# Fitting a helical minibinder to a bacterial dioxygenase

The target is a bacterial dioxygenase, or possibly one domain of it. The site combines an arginine-rich helix and the loop that follows it with a neighboring patch, made mostly of loops, that offers nonpolar side chains and exposed backbone.

Target sequence: MTTSLNATQLGPVPEGFDRSEIEQFLYREARHADENDYDAWEALWTDDALYWVPADMGGSDPARTMSIIYDNRSRISTRLKQVRTGRRYAQAPPSHLRRLISNIELLGGRENASGGTDLEVGANFIVIEARPRENRIWGGRTTYRLRRIDGTLKLAFKKVQLVDADKPIHTLSYLI

The starting binder has 67 residues in two helices: QKLEELIESYIEILVIYLDKLWEGYREAKDDPDSPEWKEAIEAYNKFQDLYWEVEERKEELEEERRR

Co-folded model of the target and the binder:
């Protein structure tokens, strides 16, 4: 007997999620990432987190694509320690970012491993990355899964599909 | 101290290899279903997992030494 379906199909948008609250969460997550507020950004995640940045060559199945980032909660912690030091990935200090998030869509409900329902949200983004001598513009789409825990929204899943990922993002010293 | 230096050297080798696999991925992307492509993805994912296992284990050892 199957206890839970983790299929690709989404259920209806679950009750208890206000669109304005969802938008504020996405903006807060982006602000923490842009401003290198690593403690606040890390605190958003659930214990069963998945932070996924595929190489965008086939991005639907992590077993069939290379991933620039594929972090469970433990890796998120380790990555943030590395970003603070700058030792492994790139220059110090971190890059300066500012992003815009738009086209926010409440896509539906998705069962989680605890038997509850997460809200799946899609959004498009544009981010400006300031570098010495030049700025870069990155564009893409983010899929989030949000969970209410003890009255607050938490981030269970973030997948970032970049429009152009031909640079070595694995050496980046910032959160996308 | 000697163990720490060995761990860091091992990590540096893993990073070099991951970079080379990444470069191969970009050069071979025209045929995503080929056996060679699938093998490259599997290798990259395994070495990426190994890299993080080593980094996480190093962090654990450093925390144990502070006791």
């Amino acid at each position: 007997m199957t206890t839970s379906l983790n299929a690709t199909q989404l259920g209806p948008v679950p009750e208890g999620f206000d669109r304005s609250e969802i938008e504020q969460f996405l903006y807060r997550e982006a602000r923490h990432a842009d401003e290198n507020d690593y403690d606040a950004w890390e605190a958003l995640w659930t214990d069963d987190a998945l932070y996924w940045v595929p190489a965008d060559m086939g991005g639907s199945d992590p077993a069939r694509t290379m991933s620039i980032i594929y972090d469970n909660r433990s890796r998120i912690s380790t990555r943030l320690k590395q970003v603070r030091t700058g030792r492994r990935y790139a220059q110090a200090p971190p890059s300066h970012l500012r992003r815009l998030i738009s086209n926010i869509e409440l896509l539906g409900g998705r069962e989680n491993a605890s038997g509850g329902t997460d809200l799946e949200v899609g959004a498009n983004f544009i981010v400006i990355e300031a570098r010495p001598r030049e700025n870069r513009i990155w564009g893409g789409r983010t899929t989030y899964r949000l969970r209410r825990i003890d009255g607050t929204l938490k981030l269970a899943f973030k997948k970032v599909q970049l429009v152009d990922a031909d640079k070595p993002i694995h050496t980046l010293s910032y959160l996308i | 101290q000697k163990l720490e230096e060995l761990i860091e050297s091992y990590i540096e080798i893993l990073v070099i290899y991951l970079d080379k696999l990444w470069e191969g991925y970009r050069e071979a992307k025209d045929d995503p279903d080929s056996p060679e492509w699938k093998e490259a993805i599997e290798a990259y994912n395994k070495f990426q997992d190994l890299y993080w296992e080593v980094e996480e284990r190093k962090e654990e050892l450093e925390e144990e030494r502070r006791r």

Every structure and every change in binding here comes from computation, with nothing measured. Each candidate is built on the best design so far, the parent, and compared with it. Mutations always refer to the binder.

## 1. E8V, R26Y, E55V

Binder E8 and E55 both form salt bridges with target R88, and E55 also hydrogen-bonds to target Q82. Binder R26 lies against target D166 and bonds to its backbone.

With these mutations, predicted affinity worsens. V8 finds no stable partner, Y26 only grazes target A165, and V55 rests on target T78. Leaving R88 without its acidic partners is a plausible cause, though the effects cannot be separated.

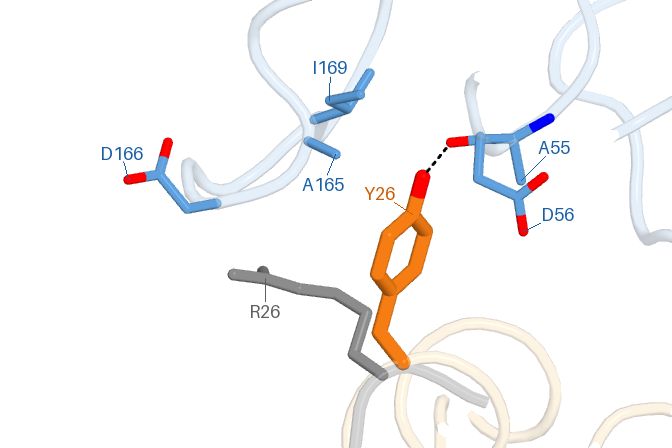
R26Y near target A165 and D166, with the old side chain in gray, the new one in orange and target residues in blue. These views use one predicted model apiece and draw its polar contacts as dashes; a bond that most other predictions lack is treated as absent in the text.

## 2. E8D, R26Q, I41Q, E55D

Binder E8 and E55, which pair with target R88, are shortened but stay acidic. Glutamine replaces both R26, at target D166, and I41, which packs against target R64 and T65.

This candidate is predicted to bind far more weakly than the parent. It has no reliable docked arrangement, so there are no new contacts to read. Aspartate may fall short of R88, and a polar amide may suit the packing at position 41 poorly.

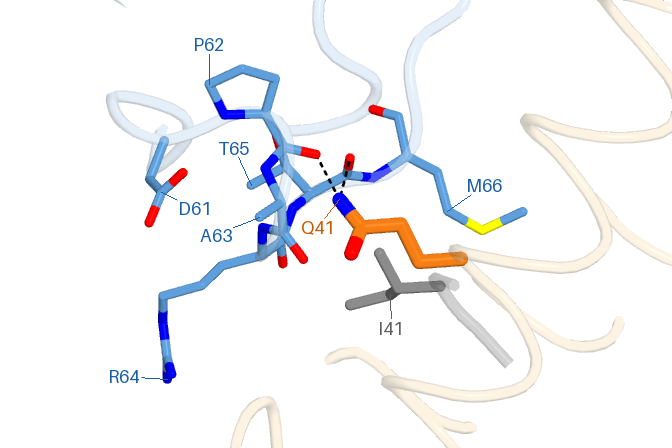
I41Q beside target R64, T65 and M66.

## 3. Y44Q, Y51L, K58D

Binder Y44 sits on target M66, and Y51 lightly touches target Q82 and R88. Binder K58 is close to the like charges of target R87 and R88.

Once these mutations are made, the modelled interaction is severely undermined, and the binder cannot be placed with confidence. Reversing the charge at 58 looks sensible on paper, but any benefit may be swamped by losing the aromatic rings.

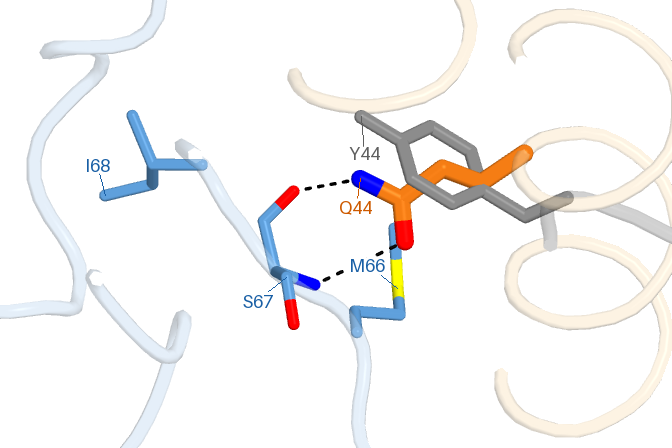
Y44Q beside target M66, S67 and I68.

## 4. L21N, D49V, E55R, E59F

Binder D49 and E55 form salt bridges with target R75 and R88, respectively. L21 brushes target M66, and E59 brushes target T78 and K81.

Against the parent, the predicted advantage lies heavily with the parent. No trustworthy complex emerges. I suspect the charges, since acids are removed from an arginine-rich face and a new arginine is put near R88.

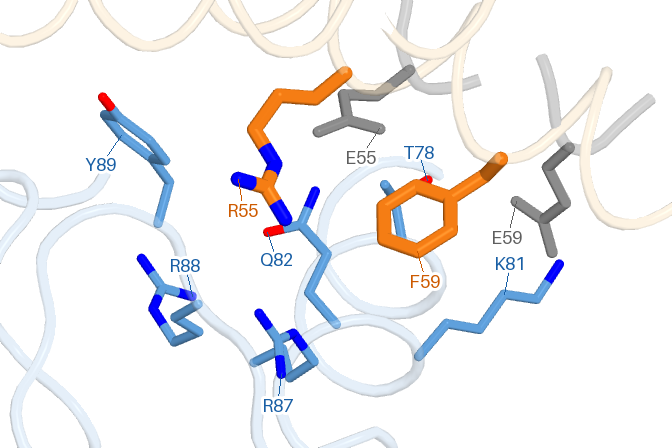
E55R and E59F among target T78, K81, Q82 and R88.

## 5. N45K

Binder N45 makes only glancing contact with the target loop from P62 to S67.

With lysine here, the parent is expected to remain the better binder. K45 hydrogen-bonds to the backbone of target A63, but binder D49 loses its salt bridge to target R75, and binder W52 leaves target Q82. Binder W22 trades target A55 for A165 and P168. The new bond seems to come with a shift that costs more than it earns in this setting.

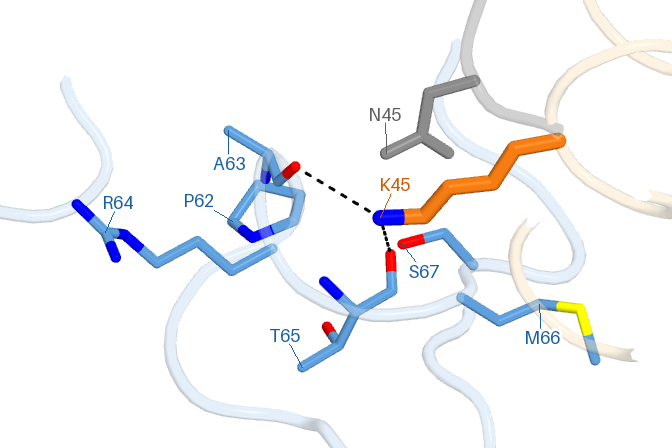
N45K against the target loop from P62 to S67.

## 6. A40S, Y44K, Q48M

Binder A40 just reaches target M66, Y44 packs against it, and Q48 hydrogen-bonds to the backbone of target S67.

These mutations likely make a much looser binder, and no convincing binding mode is found. Methionine cannot reproduce the glutamine's bond, and lysine is probably a poor substitute for a ring over M66.

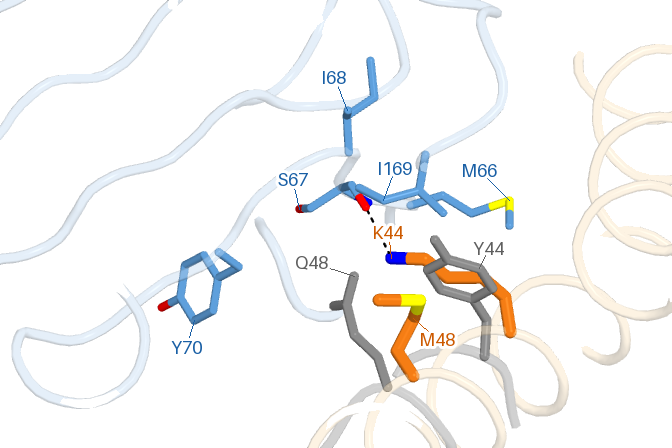
Y44K and Q48M near target M66, S67 and I68.

## 7. R26Y, W37Y, N45K

Binder R26 contacts target D166, W37 has no lasting target contact, and N45 skims the loop around target A63.

Predicted affinity improves, and this candidate becomes the parent. Y26 packs on target P168, Y37 hydrogen-bonds to the backbone of target R64, and K45 both bonds to and packs on target A63. Binder W22 gains target S67, while the binder's Q48, D49 and W52 lose their links to target S67, R75 and Q82, respectively.

Since N45K alone was unfavorable, one or both tyrosines probably make the difference, perhaps in concert with the lysine. A ring suits proline's nonpolar surface, and a hydroxyl suits exposed backbone.

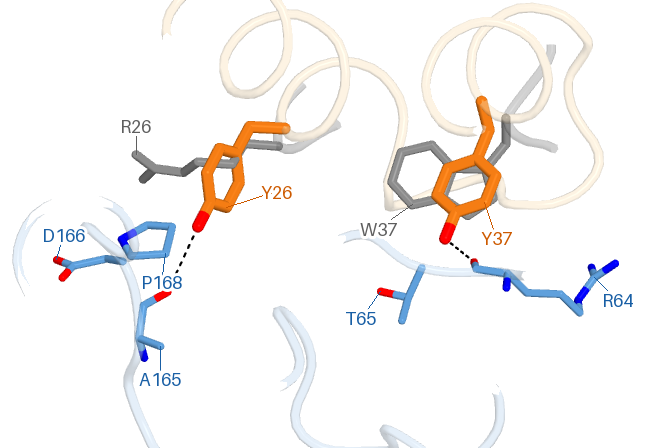
R26Y and W37Y with target R64, D166 and P168.

## 8. E8R, L21I, D33L, Y37F

Binder E8 pairs with target R88, and Y37 bonds to the backbone of target R64. L21 and D33 make faint contact with target M66 and R64, respectively.

The candidate comes out weaker than the parent in the prediction. I21 now packs on M66, but R8 and L33 hold nothing, and F37, lacking the hydroxyl, only grazes R64. Binder I11 and E55 also lose R88, and binder I41 loses R64. Loosening around these target arginines likely outweighs the added packing.

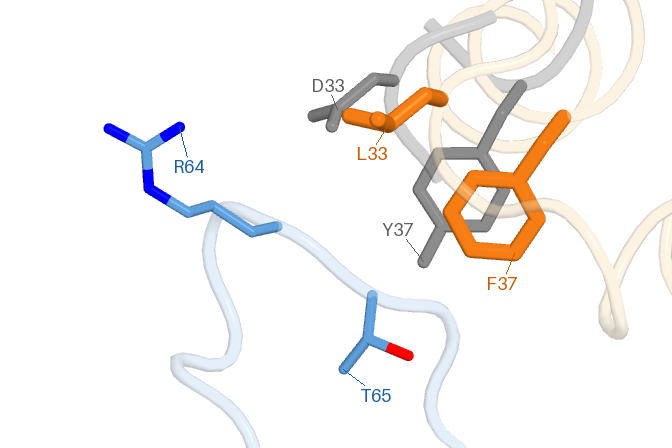
Y37F and D33L near target R64 and T65.

## 9. E59F

In the current parent, binder E59 lies against target T78 and hydrogen-bonds to it.

Once phenylalanine goes in, the modelled interaction is strengthened, and the mutation is kept. F59 spreads across target T78, K81 and Q82. Binder D49 regains target R75, W52 regains target Q82, and E56 bonds to target S74. Polar residues have nonpolar carbon along their side chains, and covering it with a ring appears to be worth more than the lost hydrogen bond. The same mutation was in candidate 4, where its companions or the different parent presumably masked the benefit.

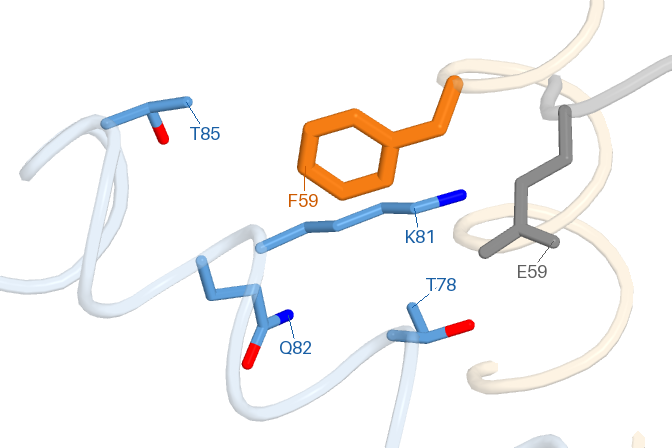
E59F against target T78, K81, Q82 and T85.

## 10. L21M, Y44T, K58S

Binder L21 brushes target M66, Y44 packs on it, and K58 remains near target R87 and R88.

The computed comparison favors the parent. M21 makes no steady contact, S58 grazes R87, and T44 still touches M66. Binder K45 gains M66 and Q48 recovers its bond to target S67, but binder E56 stops packing on target T78. Threonine probably covers M66 less well than tyrosine, and any relief of repulsion at 58 does not compensate.

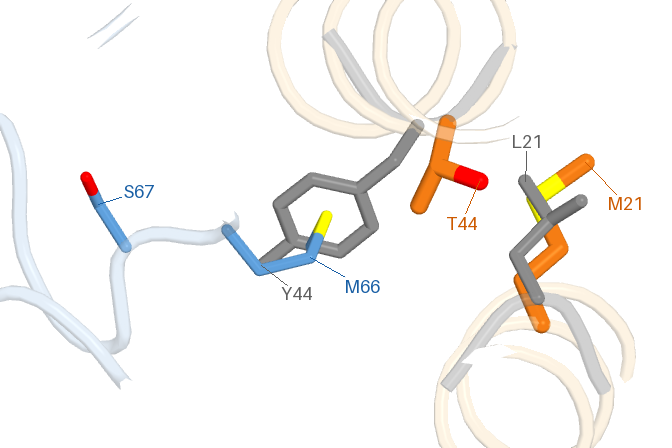
Y44T and L21M beside target M66 and S67.

## 11. E62M

Binder E62 forms a salt bridge with target R87.

With methionine here, the parent is expected to be roughly matched, so it stays. M62 has no settled partner, while binder Y25 gains a hydrogen bond to target D56. The salt bridge may be worth little, as is common for exposed ones, or the new bond may offset it.

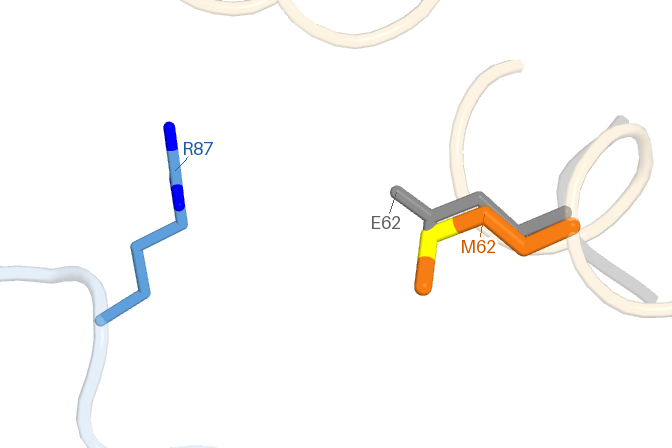
E62M near target R87.

## 12. D19E, I41V, Q48N, E60K

Binder I41 packs on target R64, T65 and M66, and Q48 lightly touches target S67 and R75. Neither D19 nor E60 has a steady target contact in this parent.

The set likely makes a tighter binder, and all four mutations carry forward. V41 keeps the same partners, E19 grazes target H170, N48 grazes R75, and K60 remains free. These small differences do not explain the gain, and no single mutation can take the credit.

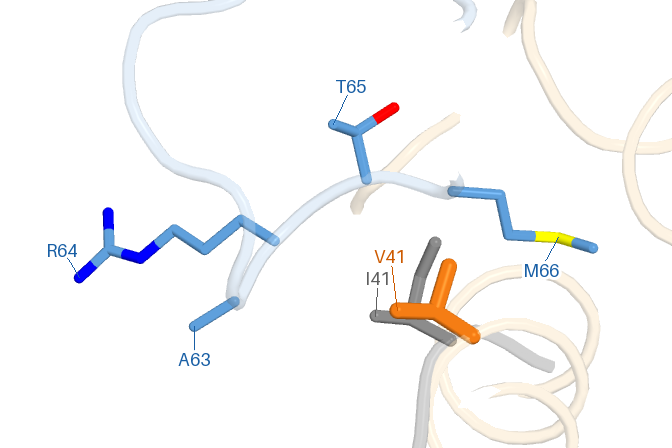
I41V against target R64, T65 and M66.

## 13. Y51R, E55F, E63T

Binder Y51 and E55 both hydrogen-bond to target Q82. E55 also pairs with target R88, and binder E63 with target K81.

Predicted affinity falls. F55 packs on target Q82 and Y89, but R51 and T63 find no partners. Binder E8 leaves R88 for R87 and Y89, I11 gains Y89, and W52 loses Q82. The added packing apparently cannot replace the polar network around Q82, R88 and K81.

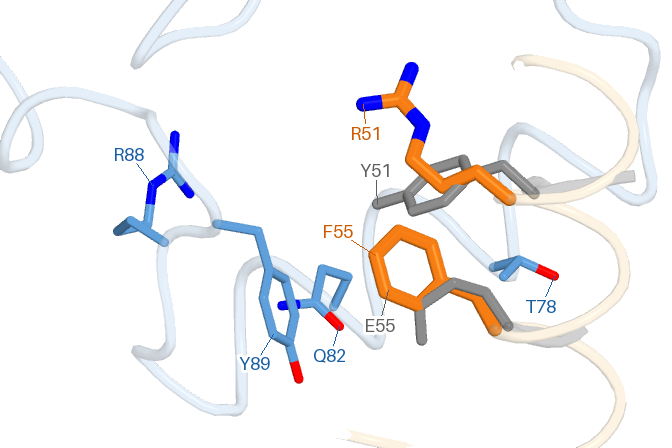
E55F and Y51R near target Q82, R88 and Y89.

## 14. K38I

Binder K38 has no persistent contact with the target.

Candidate and parent are predicted to bind about equally, and the parent is retained. I38 makes no contact either, so the position probably contributes little to the interface.

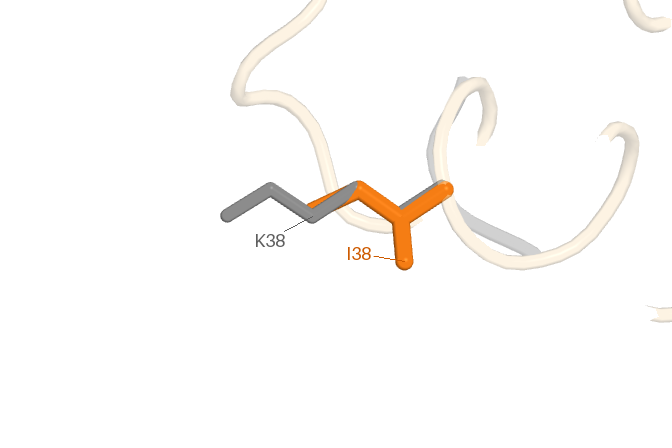
K38I, with no target residue close enough to be drawn.

## 15. Y44L

Binder Y44 packs on target M66 and now also hydrogen-bonds to the backbone of target S67.

Once leucine takes its place, the modelled interaction weakens. L44 still packs on M66 but cannot make the bond. Binder W22, Y25 and Y37 lose links to target S67, T65 and R64, respectively, despite new contacts from binder E8, K45 and F59. Tyrosine seems to help organize this whole patch, consistent with the results for glutamine, lysine and threonine, although only leucine was tested alone.

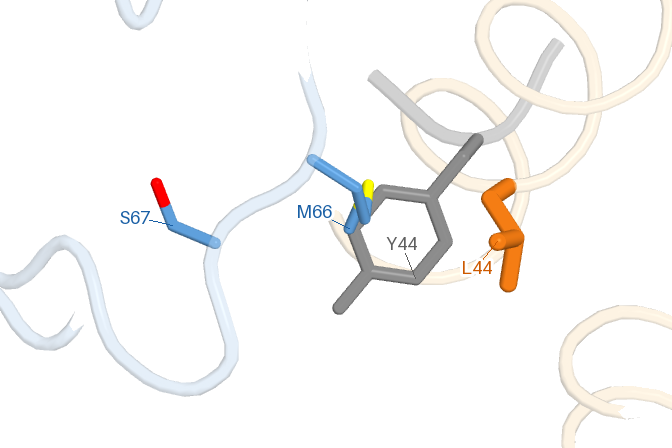
Y44L beside target M66 and S67.

## What this target wants from a binder

The best design is candidate 12, which carries D19E, R26Y, W37Y, I41V, N45K, Q48N, E59F and E60K. It has a confidently modelled interface and is predicted to bind far better than the start.

Final sequence: QKLEELIESYIEILVIYLEKLWEGYYEAKDDPDSPEYKEAVEAYKKFNDLYWEVEERKFKLEEERRR

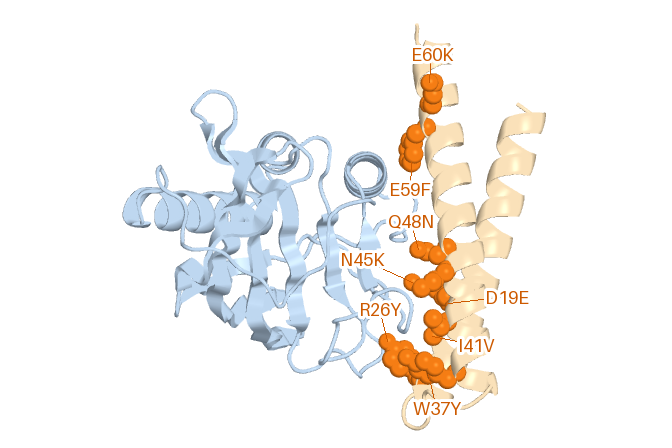
The final complex, with the target in pale blue, the binder in pale orange and side chains that differ from the start as orange spheres.

On the loop patch, the predictions favor aromatic packing combined with hydrogen bonds to the target backbone. Binder W22, Y25, V41 and Y44 surround target M66, Y26 lies on target P168, and Y37 and K45 bond to the loop from P62 to R64. Tyrosine at 44 has the most direct support, while lysine at 45 is favored only alongside the new tyrosines.

Along the target helix, the predictions favor large rings flanked by acids. Binder W52 and F59 cover the surface around target T78 and Q82, and Y51 bonds to Q82. Binder E8 and E55 pair with target R88, D49 with R75, and E63 with K81. Positions 38 and 62 each tolerate the nonpolar residue tried.

The changes to avoid, on these predictions, are replacing Y44 with a nonaromatic residue and removing, shortening or reversing the glutamates at 8 and 55. The warning about the glutamates is less certain, because they were only ever mutated along with other positions.